Carrier domains are small helical proteins that shuttle tethered chemical groups between enzymes, and this one poses an awkward surface problem for a binder. The site mixes small greasy patches (target I58, V60, V84) with acids (E15, E56, E86, E88) and stretches of exposed loop backbone. A binder has to cover the grease, satisfy the polar groups and avoid stranding a charge where it has no partner.

The target is a carrier domain-containing protein from Streptomyces, possibly one domain of a longer chain. The binder is a nanobody. Everything here, structures and outcomes alike, is computed from predicted complexes, not measured.

Target sequence: MTSSTTTSTQTIEAEIRSCLTERFGVDSSSLESGVTFEGLELDSLALVELSDVLQESIGVTIADDDLNAEQTIGEAAALLLAKVHETEPTEQRS

Starting nanobody: QVQLVESGGGLVQAGGSLRLSCAASGSISSFNIVGWYRQAPGKQRELVAAILGSGAPVYADSVKGRFTISRDNAKNTVYLQMNSLKPGDTAVYYCNLKRVTDYGTENYWGQGTQVTVSS

Numbering runs sequentially along each chain, not by an antibody scheme. The start is the first running best. Every mutant carries two replacements, so keep asking which one matters.

## Mutant 1: S54P + A56T

Both replacements sit in CDR2. In the start, binder S54 hydrogen-bonds to target E15, pairs backbone to backbone with S57 and rests against it. Binder A56 only grazes T11 and E15.

The S54P + A56T variant is predicted to engage the target far less strongly than the running best does, so the start stays. The model gives no trustworthy placement for either new residue. A likely factor is that proline lacks the hydroxyl serine offers near E15.

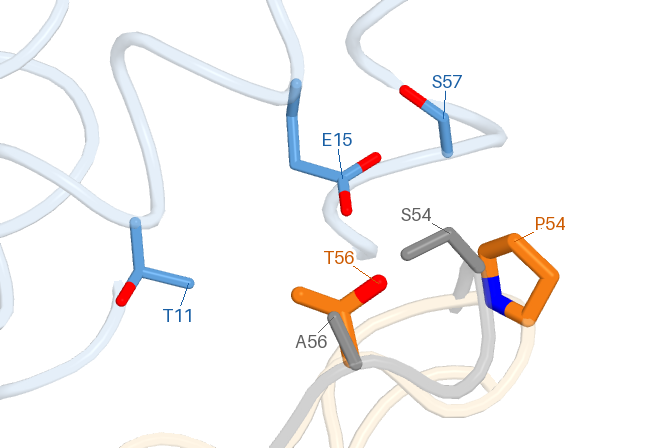
S54P and A56T laid onto the earlier design's pose, with target T11, E15 and S57; old side chains are gray, new ones orange and target residues blue. Each close-up shows one of several predicted models, with close polar atoms joined by dashes; the text counts only contacts that most of the models share.

## Mutant 2: N32D + Y103F

Binder N32, in CDR1, sits against target G59. Binder Y103, in CDR3, has a marginal contact with E91.

Scoring N32D + Y103F suggests much poorer predicted binding to the target, and the start is kept. The new contacts can't be read with confidence. Aspartate adds negative charge to a site already rich in target acids, which probably doesn't help.

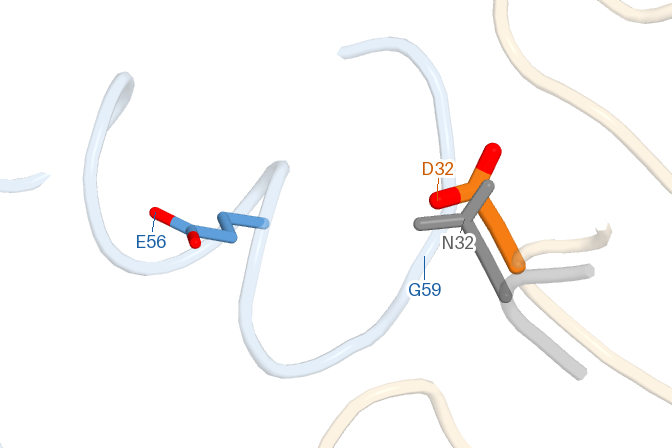
N32D, shown with target E56 and G59.

## Mutant 3: G53S + T105A

Binder G53, in CDR2, pairs backbone to backbone with target S57 and I58. Binder T105, in CDR3, makes several hydrogen bonds to T61, using both its backbone and its side chain.

Next to the running best, the G53S + T105A variant is predicted to bind the target worse; the start stays. S53 actually gains contacts: it keeps the backbone pairing, adds a hydrogen bond to the backbone of E56 and packs against S57 and I58. A105 just brushes T61 and T90, and binder R45 loses its contact with T87. The likelier culprit is T105A, since alanine has no hydroxyl to bond with T61.

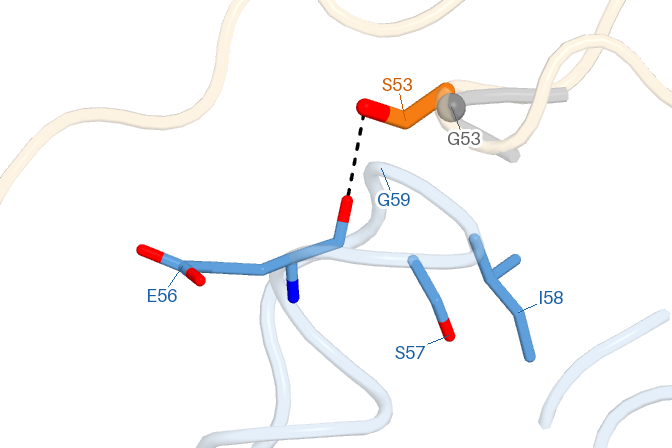
G53S, shown with target E56, S57, I58 and G59.

## Mutant 4: L52W + N107H

Binder L52, in CDR2, packs against target I58 and V84. Binder N107, in CDR3, lies at the edge of E86, E88 and P89.

The predicted binding change for L52W + N107H is a large decrease, so neither replacement is carried forward. No reliable pose comes back for the pair. Tryptophan is much bulkier than leucine, and that extra size may be more than this spot can take.

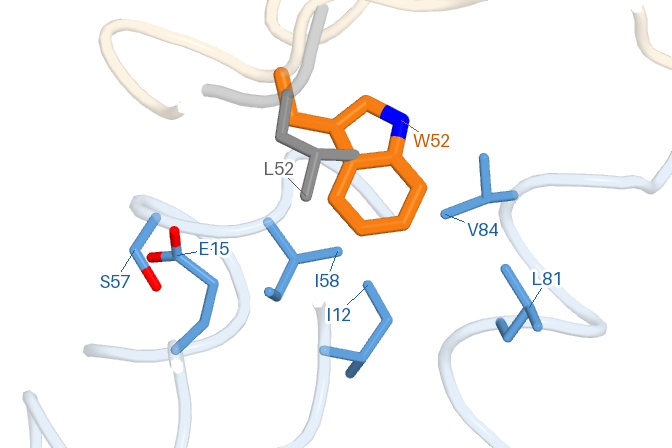
L52W laid onto the earlier design's pose, with target I12, E15, S57, I58, L81 and V84.

## Mutant 5: L52I + Y103R

This is the same L52, packed on target I58 and V84, now with a gentler swap. Y103 again has only its slight contact with E91.

The L52I + Y103R variant is predicted to engage the target far less strongly than the running best does, and the start holds. The interface isn't modelled confidently. Isoleucine is as greasy as leucine and the same size, and arginine's charge should suit E91, so the contacts don't explain this result.

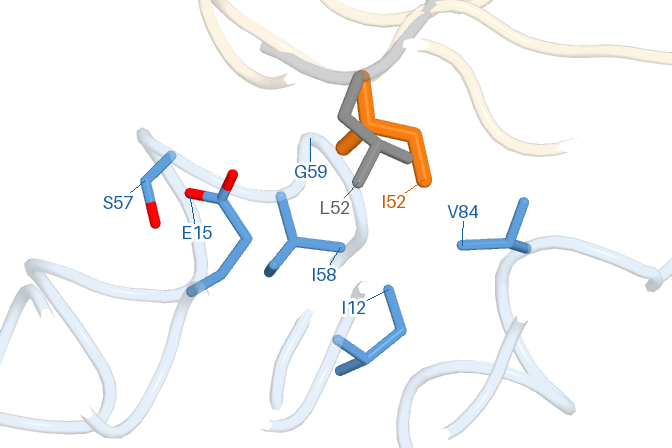
L52I laid onto the earlier design's pose, with target I12, E15, S57, I58, G59 and V84.

## Mutant 6: I33V + T105H

Binder I33, in CDR1, packs against target I58, G59 and V84. T105 is the residue with the hydrogen bonds to T61.

Scoring I33V + T105H suggests much poorer predicted binding to the target. The start remains the running best. The new contacts are too uncertain to interpret. Histidine is much larger than threonine and lacks its hydroxyl, so it is a plausible problem, but the smaller V33 could contribute too.

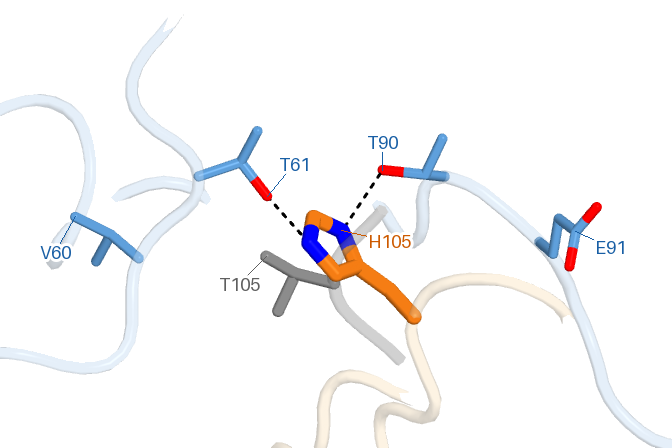
T105H, shown with target V60, T61, T90 and E91.

## Mutant 7: I33E + A56V

I33 has the same greasy surroundings as before: target I58, G59 and V84. A56 has only light contact with T11 and E15.

Next to the running best, the I33E + A56V variant is predicted to bind the target much worse, so the start stays. The model can't settle on a pose. Glutamate probably pays a price for putting a charge where the isoleucine met I58 and V84.

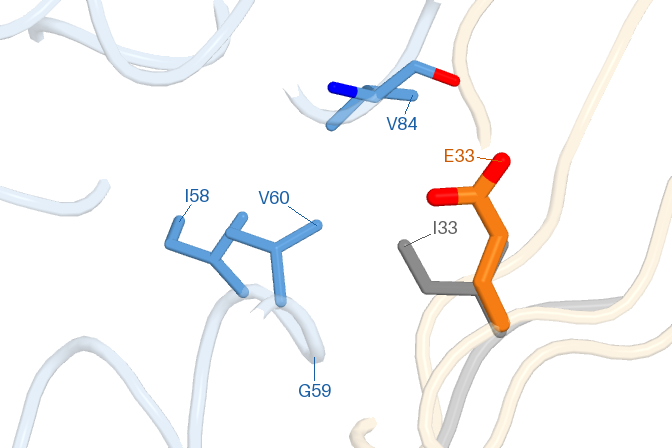
I33E laid onto the earlier design's pose, with target I58, G59, V60 and V84.

## Mutant 8: V58T + N107P

Binder V58, in CDR2, packs against target T11. N107 again sits loosely near E86, E88 and P89.

The predicted binding change for V58T + N107P is a large decrease, and both replacements are dropped. There is no dependable view of the new contacts. Threonine is close to valine in size but more polar, so lost greasiness may matter; proline at 107 is an equally open suspect.

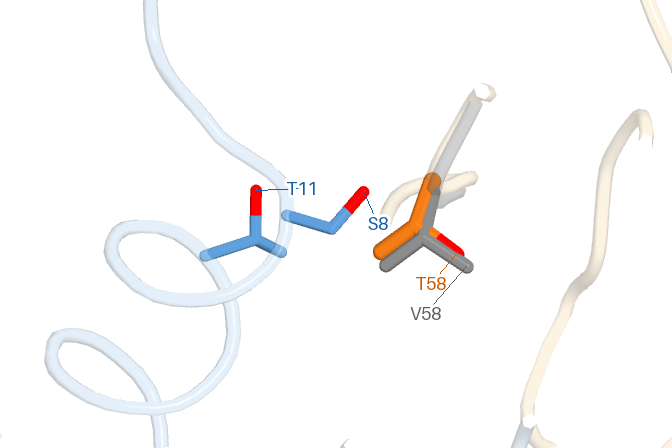
V58T laid onto the earlier design's pose, with target S8 and T11.

## Mutant 9: V58N + G104P

V58 and its contact with target T11 are tested again. Binder G104, in CDR3, barely reaches T61 and E91.

The V58N + G104P variant is predicted to engage the target far less strongly than the running best does. The start is still the one to beat. The predicted pose is again unreliable. Asparagine is polar, like the threonine tried here before, which fits a preference for a greasy residue without proving it.

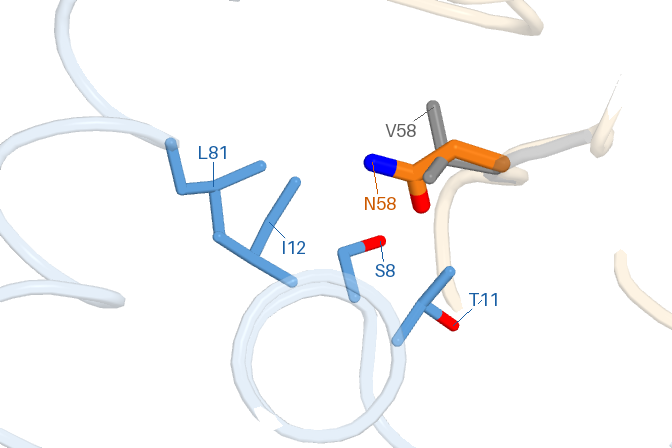
V58N laid onto the earlier design's pose, with target S8, T11, I12 and L81.

## Mutant 10: Y59L + K98I

Binder Y59, in CDR2, hydrogen-bonds to target S8 through its own backbone. Binder K98, in CDR3, uses its side chain to hydrogen-bond to the backbone of E86.

Scoring Y59L + K98I suggests much poorer predicted binding to the target, so the start is retained. Neither new residue can be placed with confidence. Isoleucine's side chain can't make a hydrogen bond, so K98I probably gives up the link to E86.

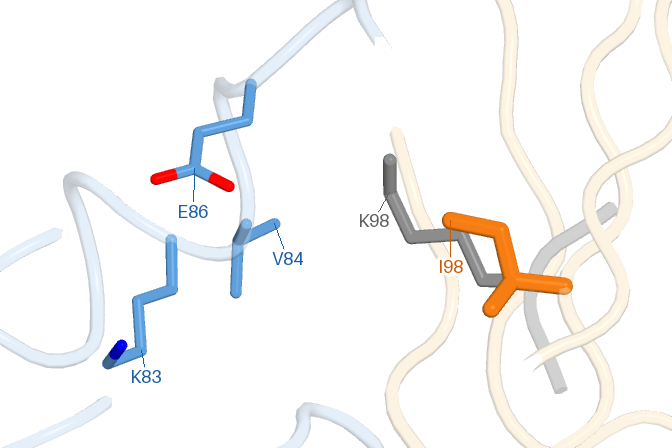
K98I laid onto the earlier design's pose, with target K83, V84 and E86.

## Mutant 11: K98R + D102R

K98 still holds the backbone of target E86. Binder D102, also in CDR3, has no steady contact with the target.

Next to the running best, the K98R + D102R variant is predicted to bind the target better. It becomes the running best, and both arginines are carried forward. R98 now hydrogen-bonds to the backbone of K83, V84 and E86. That comes despite losses elsewhere: L52 leaves V84, and T105 keeps only its side-chain bond to the T61 side chain. Arginine has more hydrogen-bonding groups than lysine, a likely reason for the wider grip. R102 still touches nothing steadily, so its share is unclear.

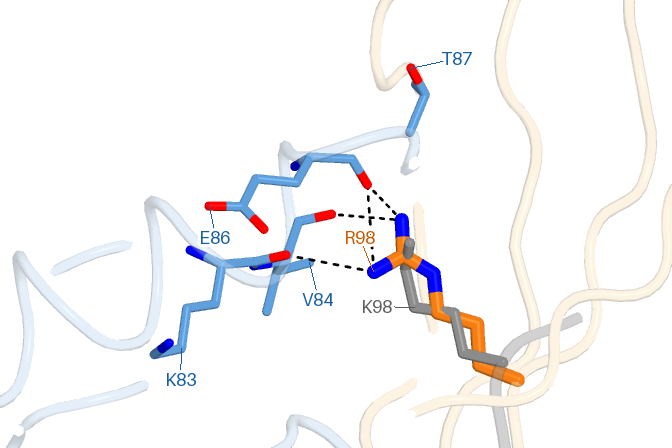
K98R, shown with target K83, V84, E86 and T87.

## Mutant 12: S29A + V100L

Binder S29, in CDR1, has no steady target contact. Binder V100, in CDR3, packs against target Q55, G59 and V60.

The predicted binding change for S29A + V100L is a decrease, so the double-arginine design stays. L100 keeps all three neighbors and adds T61, while I33 loses V84. Perhaps the larger leucine shifts the fit nearby, but the contacts don't prove it.

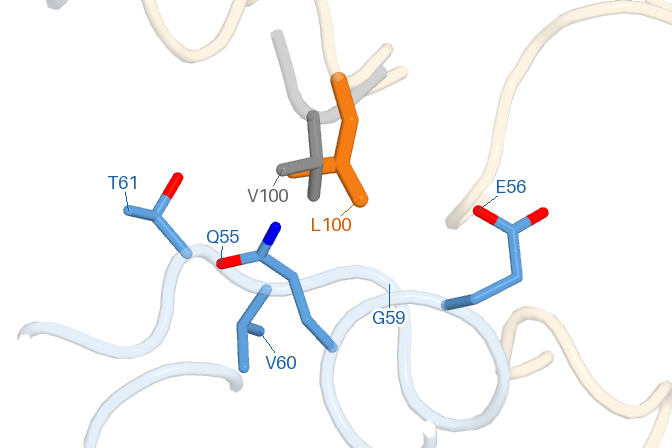
V100L, shown with target Q55, E56, G59, V60 and T61.

## Mutant 13: G53A + N107Y

G53 still pairs backbone to backbone with target S57 and I58. N107 now only skims E88.

The G53A + N107Y variant is predicted to engage the target more strongly than the running best does. Both replacements are carried forward. A53 keeps the pairing and also packs on S57; Y107 packs against T87, E88 and P89. L52 and R98 both gain V84, while I33 loses it. Tyrosine's large aromatic ring probably offers more surface than asparagine, but A53 may deserve part of the credit.

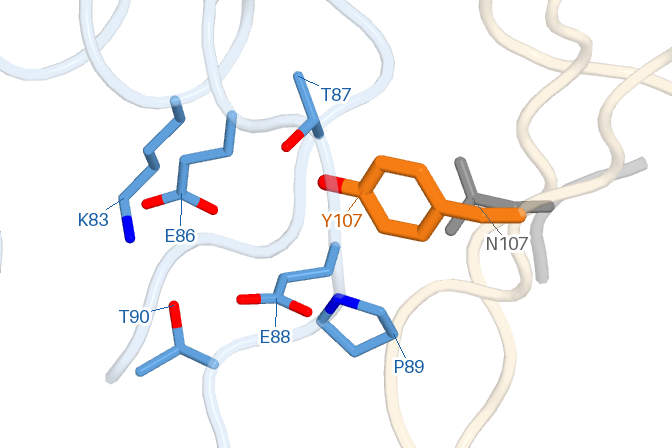
N107Y, shown with target K83, E86, T87, E88, P89 and T90.

## Mutant 14: I33V + S54I

I33 now rests on target G59 alone. S54 hydrogen-bonds to E15 and pairs through its backbone with S57.

Scoring I33V + S54I suggests poorer predicted binding to the target, and the running best is unchanged. V33 keeps G59. I54 keeps the backbone pairing and packs on E15 and S57, but its greasy side chain can't replace the hydrogen bond to E15, which is the likelier reason for the drop.

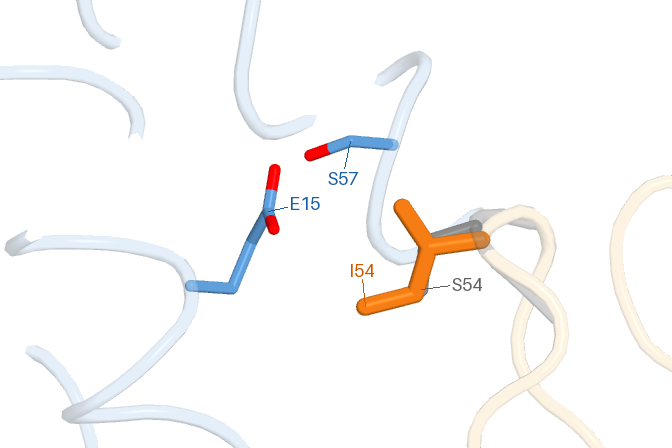
S54I, shown with target E15 and S57.

## Mutant 15: I33L + P57L

I33 is again on target G59. Binder P57, in CDR2, has a faint contact with T11.

Next to the running best, the I33L + P57L variant is predicted to bind the target better, so both leucines are carried forward. L33 packs on V84, and L57 touches T11 as faintly as the proline did. Around them, N32 swaps G59 for E56, packing there and hydrogen-bonding to its backbone, and L47 gains V84. L52 loses V84, and A53 loses its bond to I58. Leucine and isoleucine are equally greasy, so a difference in shape may be what counts at 33.

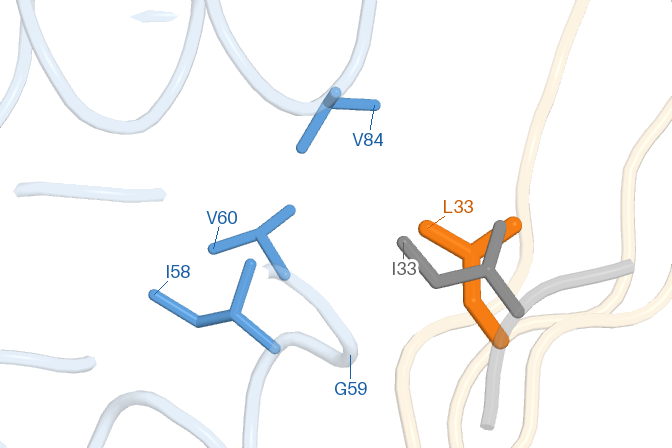
I33L, shown with target I58, G59, V60 and V84.

## Mutant 16: L52E + G104L

L52 now packs on target E15 and I58. G104 has a bare touch with Q92.

The predicted binding change for L52E + G104L is a large decrease, so neither is kept. No confident placement emerges. Glutamate would probably bring a like charge close to E15, though G104L may also do harm.

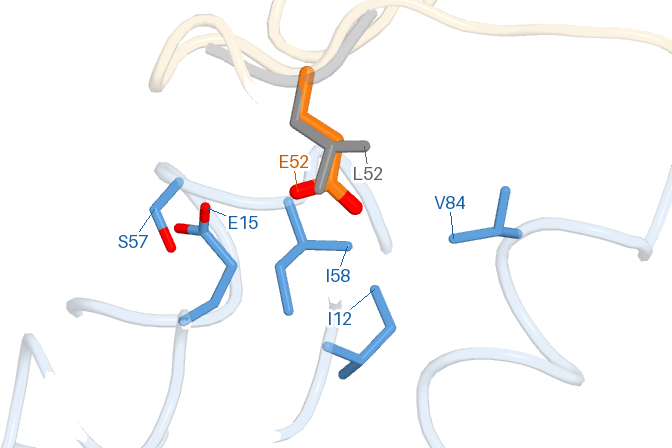
L52E laid onto the earlier design's pose, with target I12, E15, S57, I58 and V84.

## Where the design ends up

The overall best is the design from mutant 15, carrying I33L, G53A, P57L, K98R, D102R and N107Y. It is predicted to bind far better than the start, with a confidently modelled interface.

Final nanobody: QVQLVESGGGLVQAGGSLRLSCAASGSISSFNLVGWYRQAPGKQRELVAAILASGALVYADSVKGRFTISRDNAKNTVYLQMNSLKPGDTAVYYCNLRRVTRYGTEYYWGQGTQVTVSS

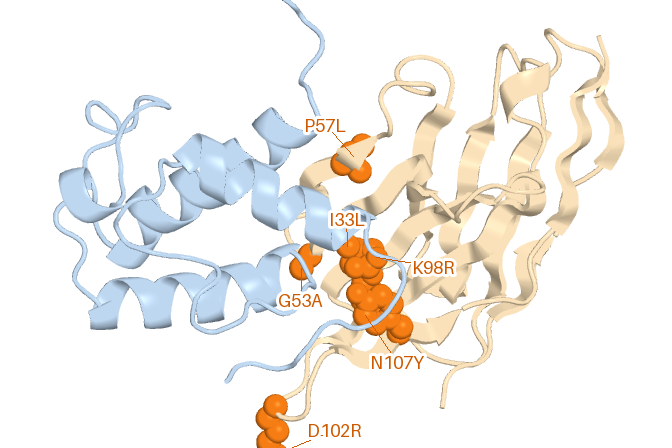
The whole final complex, with the target in pale blue, the binder in pale orange and the side chains that differ from the start as orange spheres.

## What this target wants from a binder

The predictions favor a greasy center with hydrogen bonds around it. At 52, keep leucine: tryptophan, isoleucine and glutamate all come with large predicted losses, though never alone. At 33, leucine looks best, valine sits in two losing pairs, and a charge is a poor bet. At 58, stay with valine over polar residues, and at 100 valine is favored over leucine.

For the polar contacts, position 98 wants a long, positively charged side chain that reaches the target's loop backbone, with arginine ahead of lysine. Position 54 wants serine, for E15. Position 105 wants threonine, for T61; neither alanine nor histidine keeps its hydroxyl. Position 53 favors something small, and alanine is the version that moves forward.

At 107, a tyrosine against T87, E88 and P89 is favored, while histidine and proline both appear in failing pairs. Avoid proline or leucine at G104 and aspartate at N32, with the caveat that each was tried only alongside another change. The benefits of R102 and L57 remain unproven, since neither gains a clear contact. Y37, R45, K64 and W109 also touch the target in the final model but were never varied, so the cautious choice is to leave them alone.